# An antibody Fv against ApaG

The starting design is an antibody Fv that lies across the β-strands and adjoining loops of its target, the protein ApaG from Methylorubrum populi.

Target sequence: MYKAETRGITVTVEPRFVEEESSPGESRYFFAYTVEIVNNGSEQVQLRSRHWRIIDGRGACQEVRGAGVVGKQPVLEPGESFSYTSGCPLTTPDGLMAGSYTMSTVGGESFEAEIPAFSLDSPHLRRVVH

Starting design: VH: QVQLQESGPGLVKPSETLSLTCTVSGFSVSDYNLHWVRQAPGKGLEWLGVIDTDGDTNYNTPFTSRLTISVDTSKNQFSLKLSSVTAADTAVYYCARETFYYFGHWGQGTLVTVSS VL: EIVLTQSPDFQSVTPKEKVTITCRASQSVALNLHWYQQKPDQSPKLLIKHAGWRHSGIPSRFSGSGSGTDFTLTINSLEAEDAATYYCQQGFDLPWTFGQGTKLEIK

The two are predicted to dock like this:
């Protein structure tokens, strides 16, 4: 479990390898990740957009930007939470994801809520011996 | 085996409500995002909307005032209602199951004709 | 709304030839682009998911490539049974959208 907090907005990510969506023999590795966003702050916020950086096991970087999440721009009152699950296809058995959500306040201020960097690990990854 | 089957009237009068049911087997309607897609004769595929595992819906913009998608977990079914239909709503209607942003399983489709 | 534009709209092809169909998105959809085959009076059938991942049971002559805004479906050594209409679909943002379709016929 990976966690980050920005201005009371807590983002928690739980990644997993999805064997049934993967084909390791063809270098196809699918990961799901469940995100929970909790407003532990004192003011209402609205999620406006997402920004992801995805780094595969060879170091290739991809950026993804889009409006909202899963077709929604949730409004979170203090104490409220929102959860969703999404997926990431890779051609390597491992990788890394990180990013941010653009949030807005009632007063019209925008800020970036950190998405914690998290690893994507499959059972087909060779272990590093120390 | 995962299967989806559409059912409902093949003929609907203008201004009335088109009502379809998708009966599924091999999975629970509560475990997957479930979609409706239609295809007017000779035309392409048009996405209508989705009901997610939390029961929340999202409808394509032209249909937001007329479309209702709902689920009945006790019958393992989900349904579509489209109000105030016109001839432009004549199409083959498909139900489909989403996996991760794609449709791996489709119903056979049912033609609905809107005619007086 | 993300518009998907396919090219060509129609193509008449000879068996054994290589066929290329393109899909261009009006904004980036990353790898969230999927391809379907539809034969007359049949439901769409998933061919390629996640831009380049062949779905289970799909012949190896079908392949997909691309990311972001530009995507390609390729049929190497076309067979007579491949005569159909092909659609791309994005699942990146709601509302989900399909391309207008590409109809392939055999000469």

All structures and outcomes here are computed, and none comes from an experiment. Binder residues carry H: or L: for the heavy or light chain, target residues have no prefix, and numbering is sequential along each chain.

At the centre, H:Phe100, L:His50 and L:Trp53 gather around the target's Phe30, with the latter two also resting on Pro89. Nearby, Glu21 accepts a hydrogen bond from H:Tyr102 and pairs with the framework residue L:Lys49. Further salt bridges join H:Asp52 and H:Asp56 to Lys72, L:Arg54 to Glu26, and L:Asp93 to Arg50.

## CDR-H3 and the neighbouring light-chain loops

The first mutant has histidine in place of H:Tyr101 in CDR-H3 and serine in place of L:Leu31 in CDR-L1, and it comes out ahead in the prediction. The tyrosine packs against Ser86 and hydrogen-bonds to it, whereas histidine only grazes it. Serine likewise trades leucine's packing on Pro89 for faint contact with Pro89 and Gln62. These thinner contacts do not explain the gain, and neither replacement can be credited alone. Both enter the parent sequence, the best design so far, on which each new mutant is built.

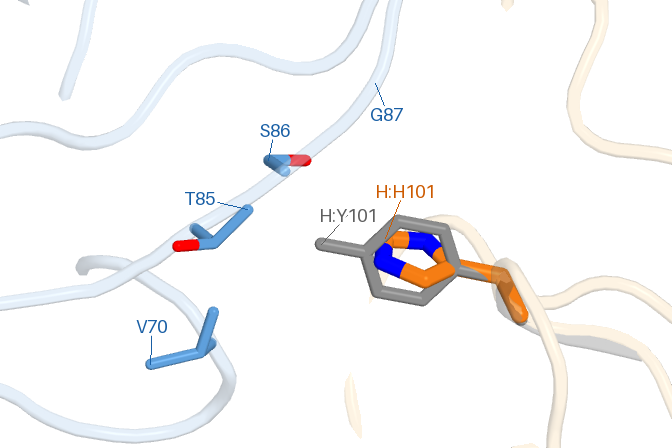
Histidine (orange) in place of H:Tyr101 (gray), with the target's Thr85, Ser86 and Gly87 in blue. Here and below, any dashes link polar atoms that lie close in one sampled model; the discussion ignores those that don't recur across predictions.

Tyrosine in place of H:Phe100 in CDR-H3, with leucine in place of L:Gly52 in CDR-L2, is predicted to be neutral. The new ring keeps Glu21 and Phe30 but loses packing on Val18 and Ala32, while leucine, like glycine in the parent sequence, hardly meets Arg28. The pair is not kept.

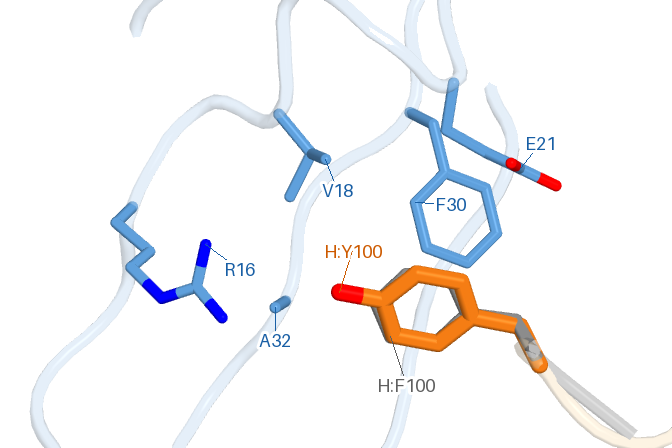
Tyrosine in place of H:Phe100, near Val18, Glu21, Phe30 and Ala32.

## Around Lys72 and Val64

Glutamate in place of H:Asp56 in CDR-H2 leaves the prediction about level. The longer acid still pairs with Lys72 but no longer packs against it, and the salt bridges from H:Asp52 to Lys72 and from L:Arg54 to Glu26 disappear. This exact arrangement of charges seems to matter little, and aspartate stays.

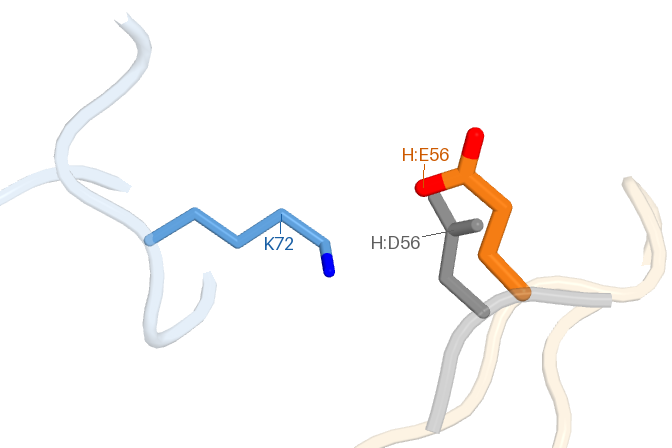
Glutamate in place of H:Asp56, beside Lys72.

With methionine in place of L:Phe92 in CDR-L3, the predicted effect is probably negative. Phenylalanine lies along Val64, Arg65 and Gly66; methionine retains the backbone hydrogen bond to Arg50 but packs only on Val64. H:Phe100 also loses its packing on Ala32. A flat ring may cover this strand better than a flexible chain, and phenylalanine is retained.

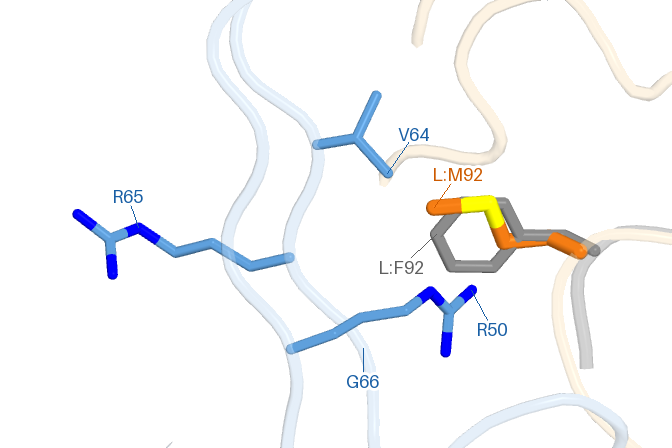
Methionine in place of L:Phe92, with Arg50, Val64, Arg65 and Gly66.

## Glu21 and the Phe30 patch

Arginine in place of H:Tyr102 in CDR-H3 is predicted to be tolerated, without gain. A salt bridge to Glu21 takes over from tyrosine's hydrogen bond and packing there. The added attraction plausibly just offsets the lost ring contact, and the parent sequence stands.

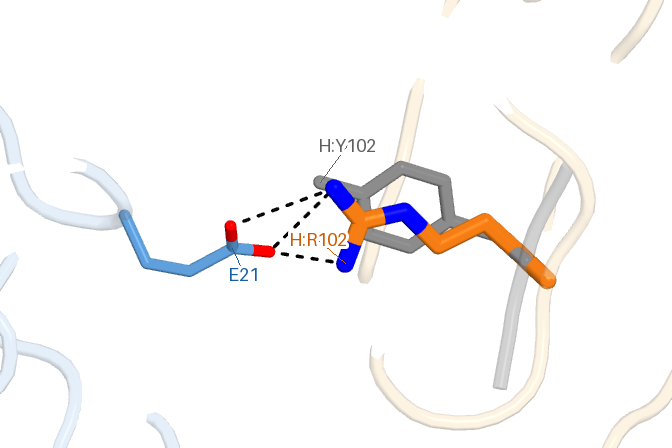
Arginine in place of H:Tyr102, beside Glu21.

Alanine in place of H:Asn58 in CDR-H2, together with phenylalanine in place of L:Trp53 in CDR-L2, comes out even in the prediction. Alanine gives up a glancing contact with Gly71, while the smaller ring covers Arg28, Tyr29, Phe30 and Pro89 as tryptophan does. Elsewhere, L:Ala30 gains packing on Val64 and L:Phe92 on Arg50, but Glu21 loses packing from H:Tyr102 and a hydrogen bond from L:His50. This mutant is set aside.

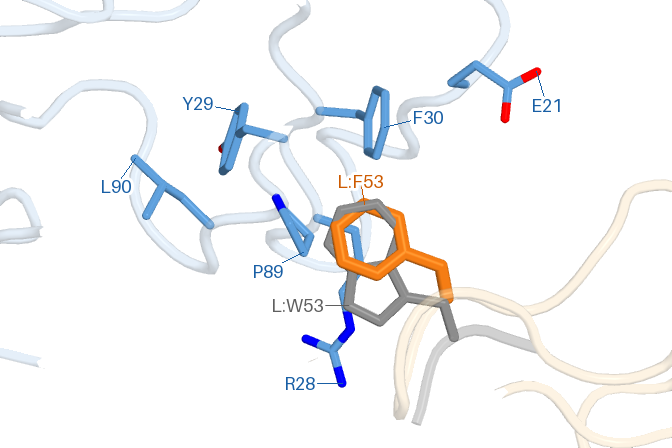
Phenylalanine in place of L:Trp53, with Arg28, Tyr29, Phe30 and Pro89.

On its own, tyrosine in place of H:Phe100 is expected to help slightly. The ring keeps Val18, Glu21 and Phe30 and lets go of Ala32. A hydroxyl may suit the polar border of this hydrophobic patch, although no new hydrogen bond appears to account for the gain. H:Tyr100 joins the parent sequence.

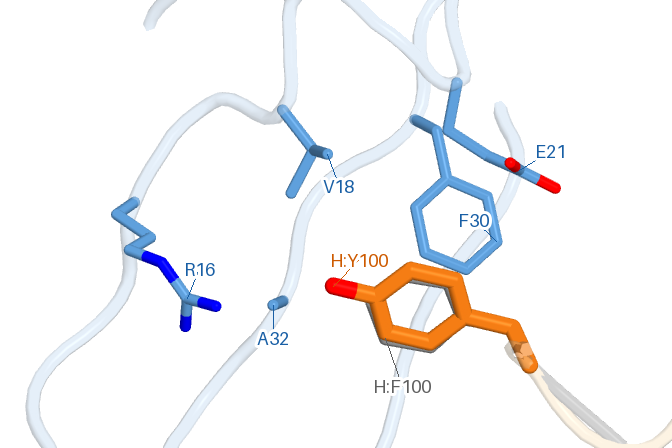
Tyrosine in place of H:Phe100, among Arg16, Val18, Glu21, Phe30 and Ala32.

## The heavy-chain loops and CDR-L2

Phenylalanine in place of H:Asp56, combined with arginine in place of H:Thr99 in CDR-H3, is predicted to be deleterious. The ring packs on Lys72 but cannot pair with its charge, and the H:Asp52 salt bridge goes too. Arginine merely brushes Glu20, as threonine does Glu21. H:Asn58 gains a hydrogen bond to the Gly71 backbone and L:Leu94 gains packing on Val70, but L:His50 loses its packing on Pro89 and L:Phe92 its backbone hydrogen bond to Arg50. Depriving Lys72 of acidic partners is a plausible cause, and neither replacement is kept.

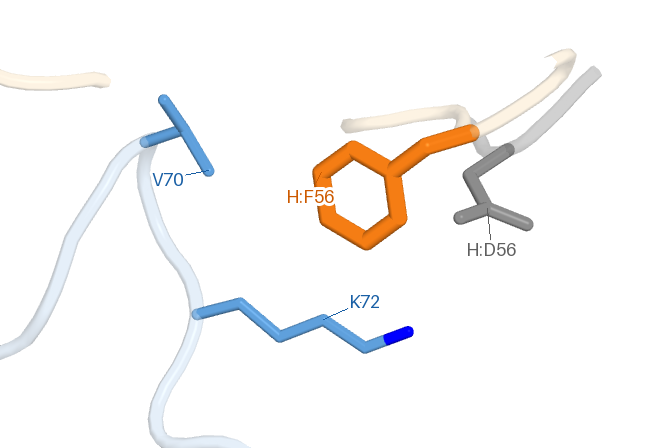
Phenylalanine in place of H:Asp56, near Val70 and Lys72.

For phenylalanine in place of L:Trp53, now alone, the predicted effect is positive. Both rings pack on Arg28, Tyr29, Phe30 and Pro89, so tryptophan's extra bulk appears unnecessary. H:Asp54 gains a salt bridge to Lys72, while H:Tyr100 loses packing on Val18 and L:His50 its hydrogen bond to Glu21. The earlier neutral result may reflect the accompanying H:Ala58 or the different parent sequence. L:Phe53 is carried forward.

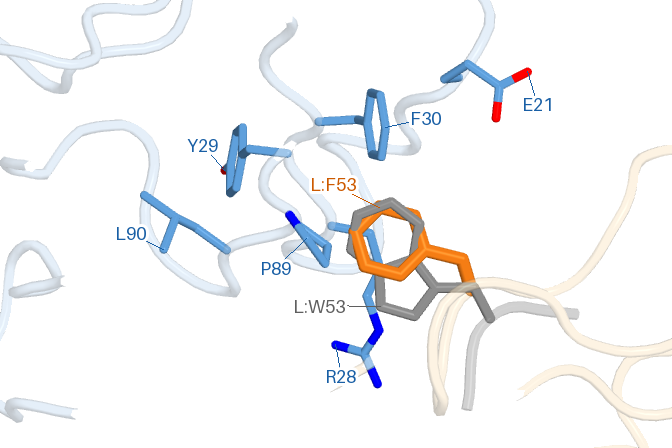
Phenylalanine in place of L:Trp53, near Glu21, Arg28, Tyr29, Phe30 and Pro89.

By itself, arginine in place of H:Thr99 is predicted to be neutral. Where threonine scarcely reaches Glu21, arginine packs against it and forms a salt bridge, and H:His101 gains a hydrogen bond to Ser86. Glu21 already has partners, so another may add little. Threonine stays, and the result points to H:Phe56 as the likelier liability in the earlier pair, though the parent sequence has since changed.

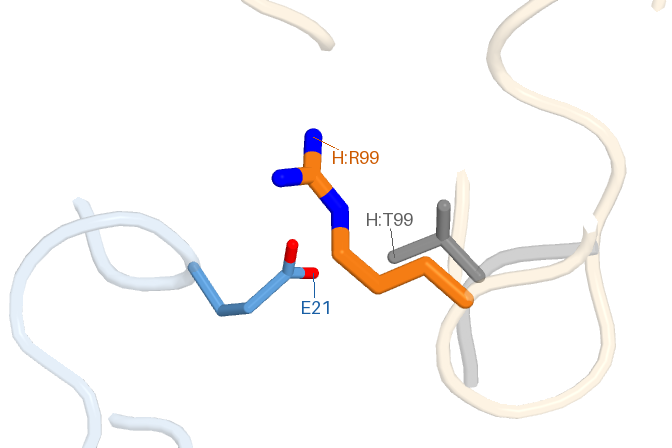
Arginine in place of H:Thr99, beside Glu21.

Glutamate in place of H:Asn33 in CDR-H1 makes little predicted difference. Neither side chain has a lasting contact with ApaG, and the loss of the H:Asp54 salt bridge to Lys72 carries no evident cost. Asparagine remains.

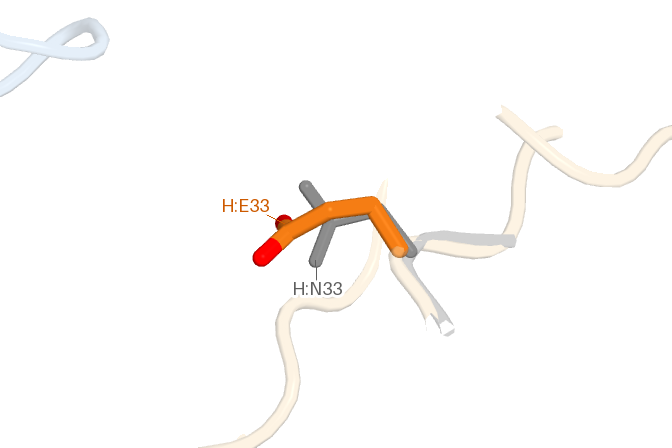
Glutamate in place of H:Asn33, with no target residue near enough to show.

## Around Arg28 and Arg50

The mutant with aspartate in place of L:Phe53 and tyrosine in place of L:Asp93, in CDR-L3, comes out far behind in the prediction. In the parent sequence, phenylalanine covers the patch from Arg28 to Phe30, along with Pro89, and aspartate pairs with Arg50. The mutant cannot be placed reliably on the target, so its contacts are unknown. Putting a charge on a largely nonpolar patch could be costly, as could removing the salt bridge, but the two effects cannot be separated. Both replacements are dropped.

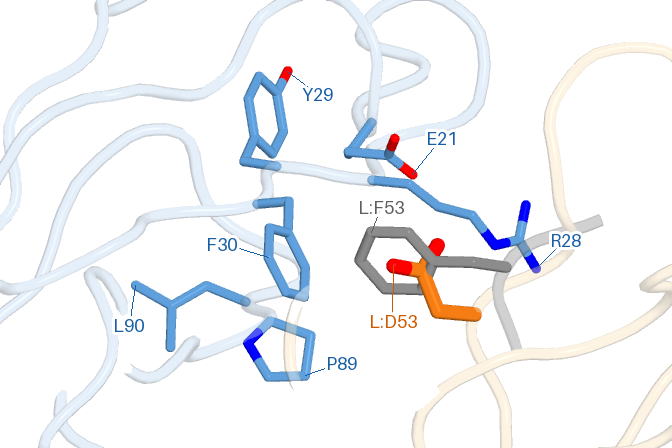
Aspartate in place of L:Phe53, with Arg28, Tyr29, Phe30 and Pro89.

## The centre and its flanks

Glutamate in place of H:Asp56, with phenylalanine in place of H:Tyr100, is expected to hurt. Glutamate again keeps the Lys72 salt bridge without the packing, and phenylalanine meets Glu21, Phe30 and Ala32 just as tyrosine does in this parent sequence. H:Asp54 loses its bridge to Lys72, and H:Tyr102 its packing on Glu21. Since glutamate alone is neutral in an earlier background, suspicion falls on the missing hydroxyl. The parent sequence is unchanged.

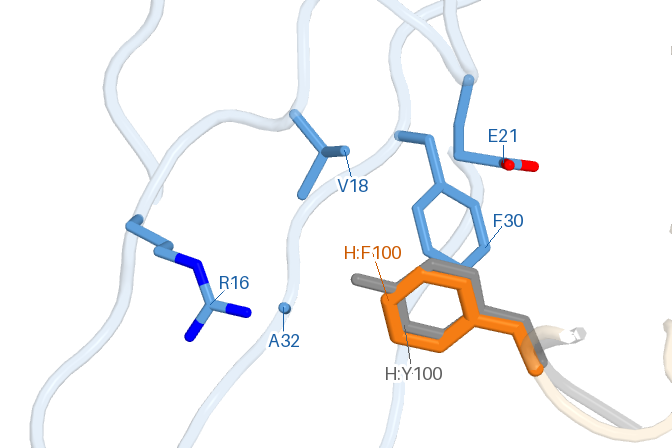
Phenylalanine in place of H:Tyr100, near Val18, Glu21, Phe30 and Ala32.

Threonine in place of H:Asp56 and glutamine in place of L:Ser31 are together predicted to be neutral. Threonine packs on Lys72 without a salt bridge, while glutamine reaches further than serine, hydrogen-bonding to Gln62 and packing on Pro89. L:Asp93 loses its bridge to Arg50. Gains and losses may cancel, and the pair is not adopted.

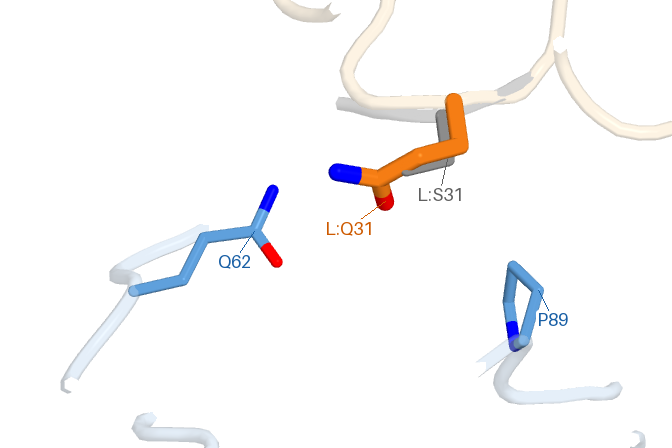
Glutamine in place of L:Ser31, with Gln62 and Pro89.

Leucine in place of H:Tyr100 is predicted to be severely damaging. Tyrosine rests on Glu21, Phe30 and Ala32, whereas the leucine mutant finds no dependable position on ApaG. Hydrophobicity alone seems insufficient here, and the site probably needs the breadth of an aromatic ring. Tyrosine stays.

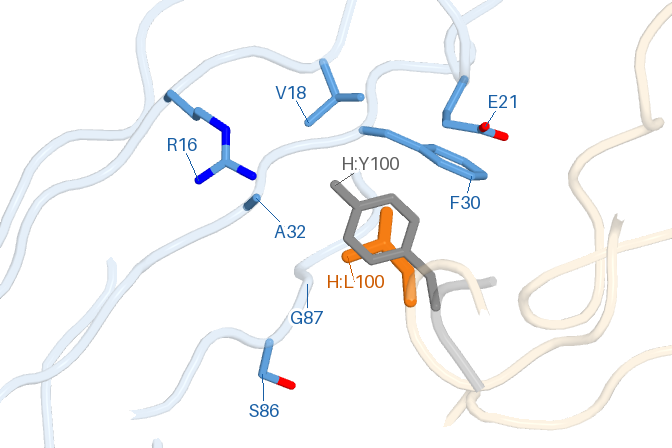
Leucine in place of H:Tyr100, with Val18, Glu21, Phe30, Ala32 and Ser86.

With phenylalanine in place of H:Tyr100 and glutamine in place of L:Ser31, the predicted effect is negative. Phenylalanine adds Val18 and Ser86 to tyrosine's contacts, glutamine again engages Gln62 and Pro89, L:Ser67 hydrogen-bonds to Gln62, and L:Phe92 packs on Arg50. Against this, Lys72 loses the H:Asp54 bridge and H:Asp56 packing, and Glu21 loses H:Tyr102 packing. The mutant is not kept. Both returns to phenylalanine fare worse, which supports a preference for tyrosine even when the alternative touches more of the target.

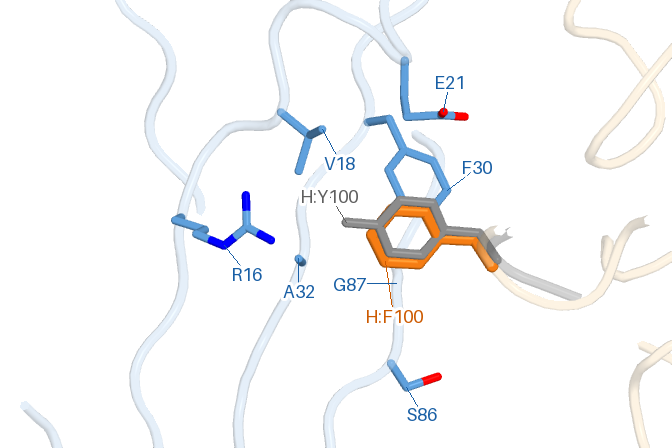
Phenylalanine in place of H:Tyr100, among Val18, Glu21, Phe30, Ala32 and Ser86.

## The interface as a whole

The best design carries H:Tyr100, H:His101, L:Ser31 and L:Phe53. It comes out far ahead of the starting design in the prediction, and its interface is modelled with confidence.

Final design: VH: QVQLQESGPGLVKPSETLSLTCTVSGFSVSDYNLHWVRQAPGKGLEWLGVIDTDGDTNYNTPFTSRLTISVDTSKNQFSLKLSSVTAADTAVYYCARETYHYFGHWGQGTLVTVSS VL: EIVLTQSPDFQSVTPKEKVTITCRASQSVASNLHWYQQKPDQSPKLLIKHAGFRHSGIPSRFSGSGSGTDFTLTINSLEAEDAATYYCQQGFDLPWTFGQGTKLEIK

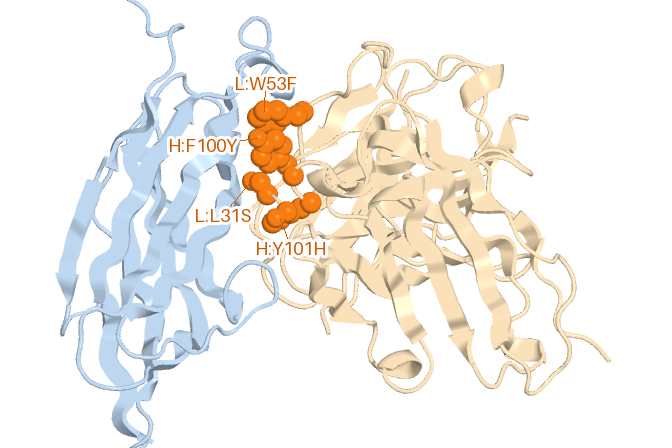
The final complex, with ApaG in pale blue, the binder in pale orange and the side chains changed from the start as orange spheres.

The predictions favor aromatic rings around Phe30: tyrosine ahead of phenylalanine at H:100, and phenylalanine ahead of tryptophan at L:53. A ring at L:92, against Val64, is probably preferred as well. The smaller, polar H:His101 and L:Ser31 are favored as a pair, although they make little contact.

Around this centre, the favored design offers acids to Lys72 from H:52, H:54 and H:56, an acid to Arg50 from L:93, and a hydrogen-bond donor or cation to Glu21 from H:102. Individual salt bridges come and go with little predicted effect, and added contacts do not guarantee improvement. The predictions argue most directly against leucine at H:100. On the evidence of paired replacements, they also discourage phenylalanine at H:56 and the combination of an acid at L:53 with loss of the acid at L:93.